Biochemist: The target is a bacterial BolA/IbaG family iron-sulfur metabolism protein: MIEDLQERIESAIPEAVVEVSGEGNRFEIRVVAQAFEGLSRVKRQQAVYAAIGDLISSGAVHAVTIRALTPAEAG

The starting binder is an antibody Fv: VH: QVQLVQSGAEVKKPGASVKVSCKASGYTFKFYKIHWVRQAPGQGLEWMGYIYPKDGGTKYNEKFKGKATMTSDTSASTAYMELSSLRSDDTAVYYCARSDLETGAFDYWGQGTTVTVSS VL: DIVMTQSPSTLSASVGDRVTITCKASQSISKYLAWYQQKPGKAPKLLISDASNLQSGVPSRFSGSGSGTEFTLTISSLQPDDFATYFCQQTYFSSYTFGQGTKLEIK

Here is the predicted structure of the unmutated complex.
Amino acid sequence: MIEDLQERIESAIPEAVVEVSGEGNRFEIRVVAQAFEGLSRVKRQQAVYAAIGDLISSGAVHAVTIRALTPAEAG
Amino acid sequence: QVQLVQSGAEVKKPGASVKVSCKASGYTFKFYKIHWVRQAPGQGLEWMGYIYPKDGGTKYNEKFKGKATMTSDTSASTAYMELSSLRSDDTAVYYCARSDLETGAFDYWGQGTTVTVSS
Amino acid sequence: DIVMTQSPSTLSASVGDRVTITCKASQSISKYLAWYQQKPGKAPKLLISDASNLQSGVPSRFSGSGSGTEFTLTISSLQPDDFATYFCQQTYFSSYTFGQGTKLEIK
């Protein structure tokens, strides 16, 4: 599951650096991508939701905390 | 502002069906689960299931499989719940609610739809 | 399946009292517990998520604590607007189970 989430997000968000942790059906996702520049927190989260939507509907991802940052924000 | 507005009260006879609507506004409808919750008169809250509007995927409380059918129309930002083969013990208030994906909590609720089943 | 048990079922109290409502889970749910307030004829209103996170606009006299299997909702100084029914809900499992409710009545 962790690798699948990482691959989906990397495929959907150009040049993203993705870190996924969690167990069972609950995950924390950290995504660093220049593509987030100028996007609100909500819009950044929705970009990640779009990449994993079928996992959300099935309940394979029951809960997710997303930290979506630009490279500048990540330091 | 996030808002969920449900269709009006319904009075039905046993054996009939009813379809309750829940129109969402103030957020991107397709990315958030819509749950349905039952409250029989003088009783507590009972989770019935959810729909994820982005792909129409559903999950039901086993108790309500075959009784409830949850659908959505993303272009209208509206979720629906249909109850079939109504009985007098289906008399209740039915709520829709949106869940927060981080906490799973139901942060916004519709006003409720009273369904009365009587002969 | 997970059972959420609230105590007490009914609580009588006076304005100014400190009240505590308990919710127990039959299995560990970590911190994933929500509290709701419901007044007659109205939809439930979210008060607290993740056991202790107060929702925006909720008075600070409300607080929540706990993790694992045992959780509390505390109202530090009861106000007239607080007489209502309170529900806990686990959001850890995909069954989204509610407790049976606690009715808080004026003494």

How does it sit?

Structural biologist: Every structure and binding verdict here is computed, not measured. Numbering runs sequentially along each chain. Heavy Phe31, Tyr52 and Leu101 cover a helical patch around target Tyr49 and Ile56, while the light chain meets target Arg26 and His62. Each step alters the best design so far, the parent.

Biochemist: Heavy Tyr52 rests on target Gly53, Ile56 and Ser57. Heavy Leu101 touches target Tyr49 and Ile56 and pairs backbones with Val64. Does heavy Y52R+L101F weaken binding?

Structural biologist: Yes, severely, in the prediction. No reliable pose emerges, so contacts cannot explain the loss, and neither swap can be singled out.

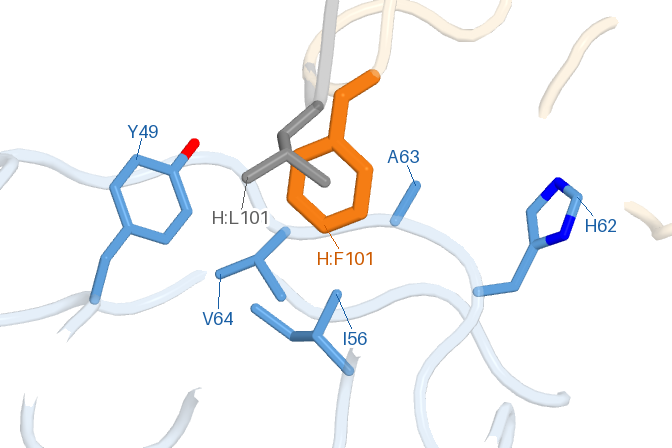
Heavy L101F near target Tyr49, Ile56 and Val64, with the old side chain gray, the new one orange and target residues blue. These views use one predicted model apiece and draw its polar contacts as dashes; some don't hold up in repeat predictions, and the text doesn't count them.

Biochemist: Heavy Lys54 touches target Ala50. Does K54F tend to improve or spoil binding?

Structural biologist: It greatly improves predicted binding, and this variant becomes the parent. Phenylalanine covers target Ala50 and Gly53. Such small residues probably leave a flat stretch of helix that suits a ring better than a flexible, charged chain.

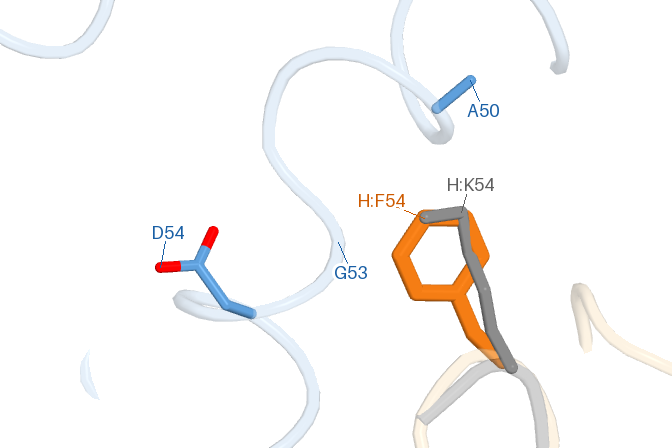
Heavy K54F beside target Ala50, Gly53 and Asp54.

Biochemist: Heavy Lys33 grazes target Ile56 and His62, and light Tyr32 lies against target Arg26. Is heavy K33S + light Y32A positive, negative or null for affinity?

Structural biologist: Strongly negative, as modelled. Serine makes no lasting contact, alanine scarcely reaches target Arg26, and light Tyr92 loses its backbone hydrogen bonds. A new salt bridge from light Asp50 to that arginine apparently cannot compensate. Either swap could be responsible.

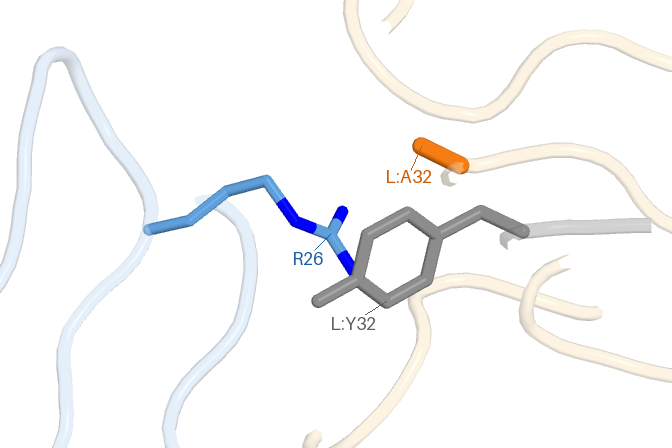
Light Y32A beside target Arg26.

Biochemist: Light Ser94 brushes target His62. Is binding stronger or weaker with S94N?

Structural biologist: Neither; it is predicted to be about equal, so the parent stays. Asparagine lies against target His62 and hydrogen-bonds to it and to the Gly59 backbone. Those bonds may only repay the cost of displacing water.

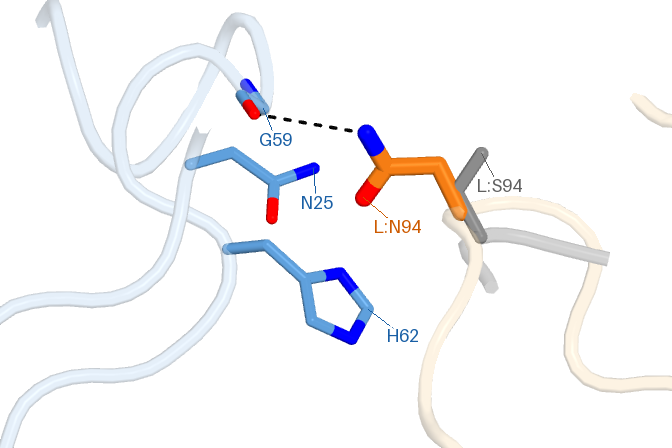
Light S94N among target Asn25, Gly59 and His62.

Biochemist: Heavy Gly57 just reaches target Ser57. Does G57R weaken binding?

Structural biologist: Yes, it is expected to. Arginine contacts target Ser57 and Ser58, but hydrogen bonds vanish from heavy Tyr50 to target Ser57 and from light Thr91 to target Arg26. Its bulk may nudge the interface out of alignment.

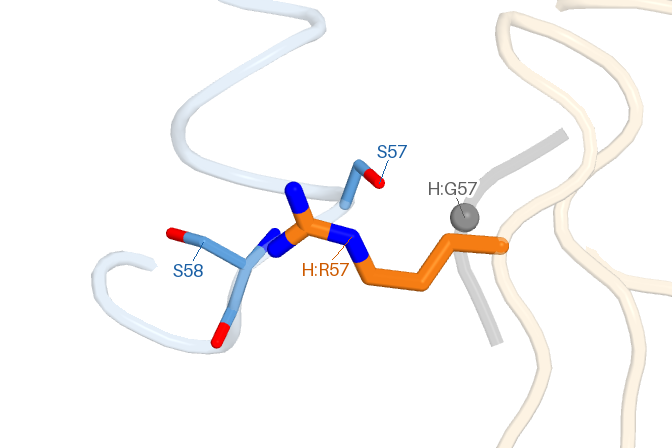
Heavy G57R beside target Ser57 and Ser58.

Biochemist: Light Thr91 hydrogen-bonds through its backbone to target Arg26 and His62. Could you tell me whether T91K improves or spoils binding?

Structural biologist: It spoils predicted binding badly. Those bonds persist, light Tyr92 loses its bond to target His62, and heavy Lys33 gains one to target Ile56. That exchange hardly explains so large a drop.

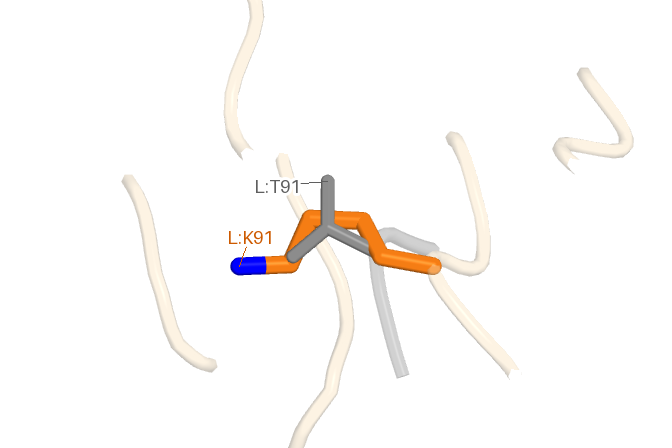
Light T91K, with no target residue near enough to draw.

Biochemist: Heavy Leu101 sits against target Tyr49 and Ile56 and pairs with the Val64 backbone. How would you rate L101Y for affinity?

Structural biologist: Very negative, by prediction. Tyrosine keeps those contacts and adds packing against target Val64, while light Tyr92 loses its bond to target Arg26. The site may be too snug for a ring, which would also fit the earlier pair containing phenylalanine.

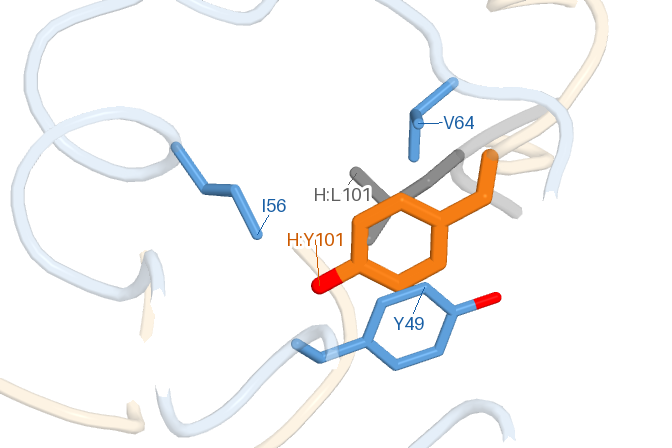
Heavy L101Y among target Tyr49, Ile56 and Val64.

Biochemist: Heavy Tyr52 covers target Gly53, Ile56 and Ser57, and light Ser94 skims target His62. Stronger or weaker with heavy Y52H + light S94I?

Structural biologist: Much weaker, as computed. Histidine hydrogen-bonds to target Tyr49 but leaves Gly53, and isoleucine meets target His62. Heavy Leu101 loses its hold on target Ile56 and Val64, which may be the real cost, whichever swap causes it.

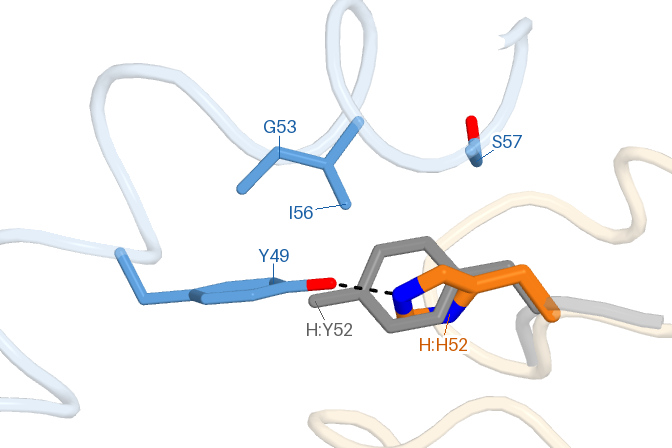
Heavy Y52H among target Tyr49, Gly53, Ile56 and Ser57.

Biochemist: Light Tyr96 leans on target His62. Does Y96N weaken binding?

Structural biologist: Yes, predicted binding falls. Asparagine hardly reaches that histidine, and light Tyr92 loses its bond to it. The tyrosine ring probably helps hold the histidine in position.

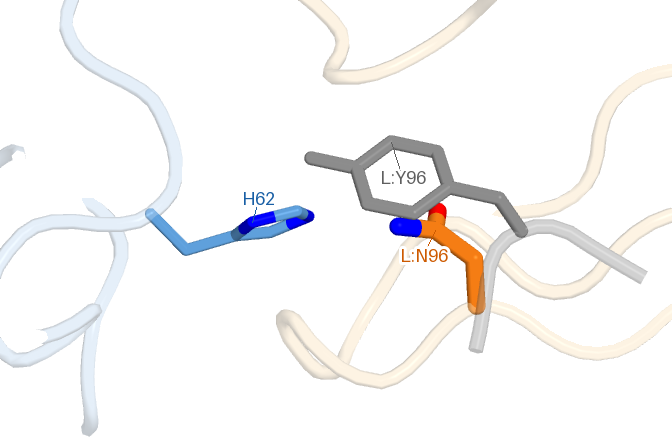
Light Y96N beside target His62.

Biochemist: Heavy Tyr50 hydrogen-bonds to the backbone of target Ser57. Does Y50A tend to help or hurt?

Structural biologist: It seems to do neither in the model, and the parent stays. Alanine has no stable contact, while heavy Lys33 gains a bond to the target Ile56 backbone. The tyrosine's bond may be worth little, or the new one may offset it.

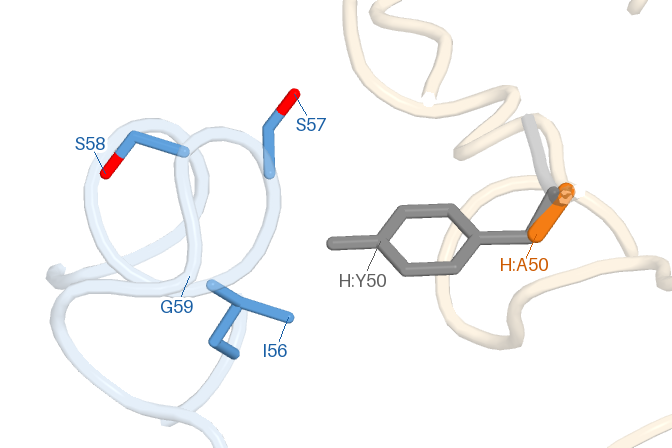
Heavy Y50A near target Ile56, Ser57, Ser58 and Gly59.

Biochemist: Heavy Asp55 hydrogen-bonds to target Ser57, and light Phe93 grazes target Arg26 and His62. Rate heavy D55Y + light F93D: positive, negative or null?

Structural biologist: Sharply negative for predicted affinity. Tyrosine trades that bond for packing against target Gly53 and Asp54, the new aspartate only brushes target His62, and light Tyr92 stops resting on target Arg26. The lost bond or the relocated charge could matter, but the swaps cannot be separated.

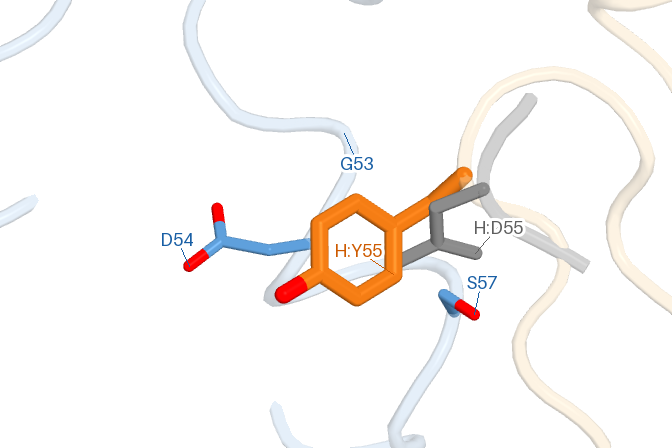
Heavy D55Y near target Gly53, Asp54 and Ser57.

Biochemist: Heavy Phe31 covers target Gln46, Tyr49 and Ala50, and heavy Tyr52 covers target Gly53, Ile56 and Ser57. Is heavy F31Y+Y52M stronger or weaker?

Structural biologist: Far weaker, as modelled. The new tyrosine keeps phenylalanine's partners, while methionine misses target Gly53. Every variant replacing heavy Tyr52 fares badly, suggesting its ring matters, though each carries another swap too.

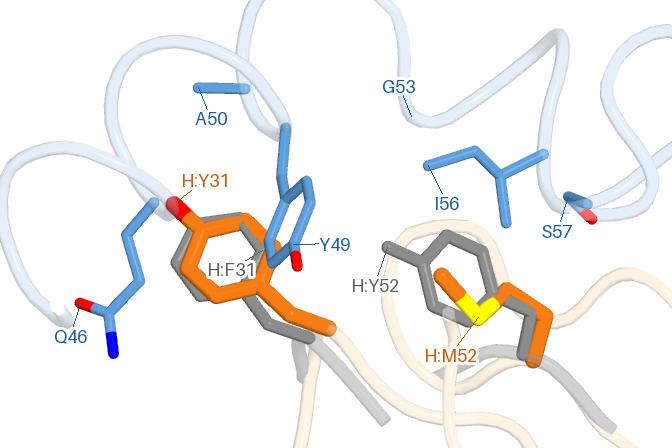
Heavy F31Y+Y52M along target Gln46, Tyr49, Ala50, Gly53, Ile56 and Ser57.

Biochemist: Light Phe93 and Ser94 both skim target His62, and the phenylalanine also brushes target Arg26. Does light F93T+S94G weaken binding?

Structural biologist: No, it strengthens predicted binding, and both swaps join the parent. The new residues still only graze target His62. Heavy Lys33 gains a bond to the target Ile56 backbone, and light Tyr92 loses its packing against target Arg26. The contacts offer no clear explanation; perhaps the loop settles more easily with smaller residues.

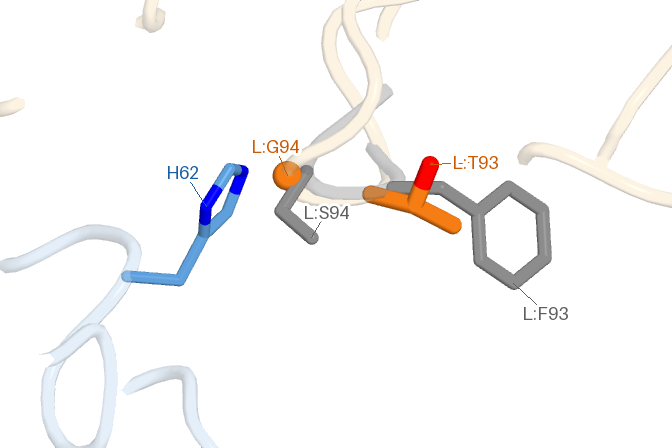
Light F93T+S94G beside target His62.

Biochemist: Heavy Lys33 now rests on target Ile56 and hydrogen-bonds to its backbone. Would K33W improve or spoil binding?

Structural biologist: It is predicted to spoil it. Tryptophan touches target Ile56 and His62, but that bond goes, as does the one from heavy Tyr50 to target Ser57. A slender hydrogen-bond donor probably fits better here.

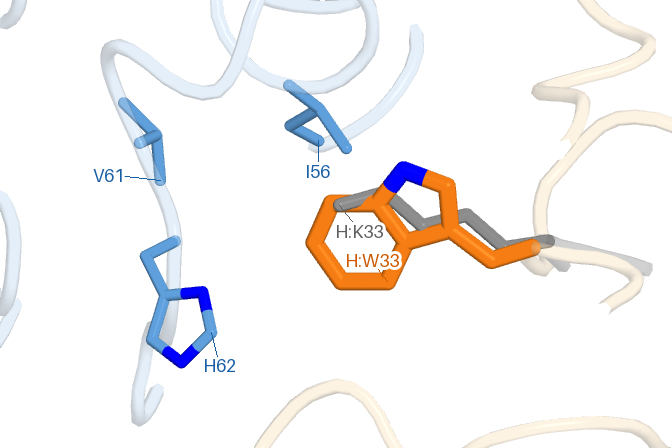
Heavy K33W among target Ile56, Val61 and His62.

Biochemist: Heavy Gly104 makes no consistent target contact. Is G104V positive, negative or null?

Structural biologist: Positive for expected affinity, so it joins the parent. Valine nestles against target His62 and Ala63, probably filling space that glycine leaves empty. That apparently outweighs losing hydrogen bonds from heavy Thr28 to target Gln46 and light Tyr92 to target Arg26, plus heavy Glu102's contact with target Thr65.

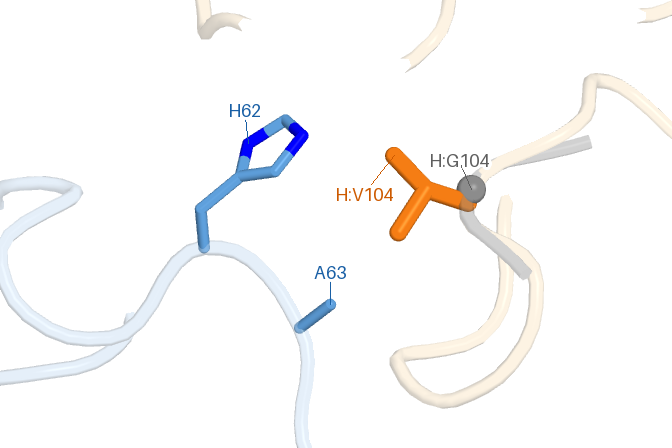
Heavy G104V beside target His62 and Ala63.

Biochemist: Which design ranks best overall?

Structural biologist: The one with heavy K54F+G104V and light F93T+S94G, predicted to bind far better than the start, with a confidently modelled interface: VH: QVQLVQSGAEVKKPGASVKVSCKASGYTFKFYKIHWVRQAPGQGLEWMGYIYPFDGGTKYNEKFKGKATMTSDTSASTAYMELSSLRSDDTAVYYCARSDLETVAFDYWGQGTTVTVSS VL: DIVMTQSPSTLSASVGDRVTITCKASQSISKYLAWYQQKPGKAPKLLISDASNLQSGVPSRFSGSGSGTEFTLTISSLQPDDFATYFCQQTYTGSYTFGQGTKLEIK

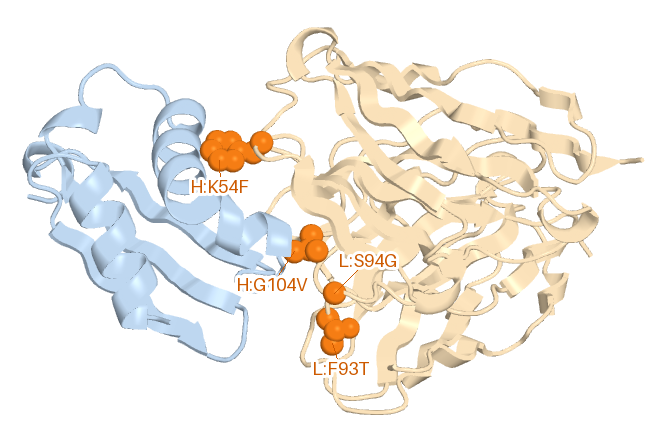
The final complex, with the target pale blue, the binder pale orange and side chains differing from the start as orange spheres.

Biochemist: What does this target want from a binder?

Structural biologist: The predictions favor aromatic rings at heavy 31, 52 and 54 over the target's helical patch, though only Phe54's benefit is isolated. They favor leucine at heavy 101, pairing backbones with target Val64, and lysine at heavy 33, bonding to target Ile56. Target His62 suits a compact hydrophobic residue at heavy 104 and tyrosine at light 96. Light Thr91 and Tyr92 supply backbone bonds, light Tyr32 covers target Arg26, and small residues at light 93 and 94 are favored as a pair.

They argue against a ring at heavy 101, tryptophan at heavy 33, and long positive side chains at heavy 57 or light 91. Extra contacts alone are no guarantee, especially when they disturb existing ones.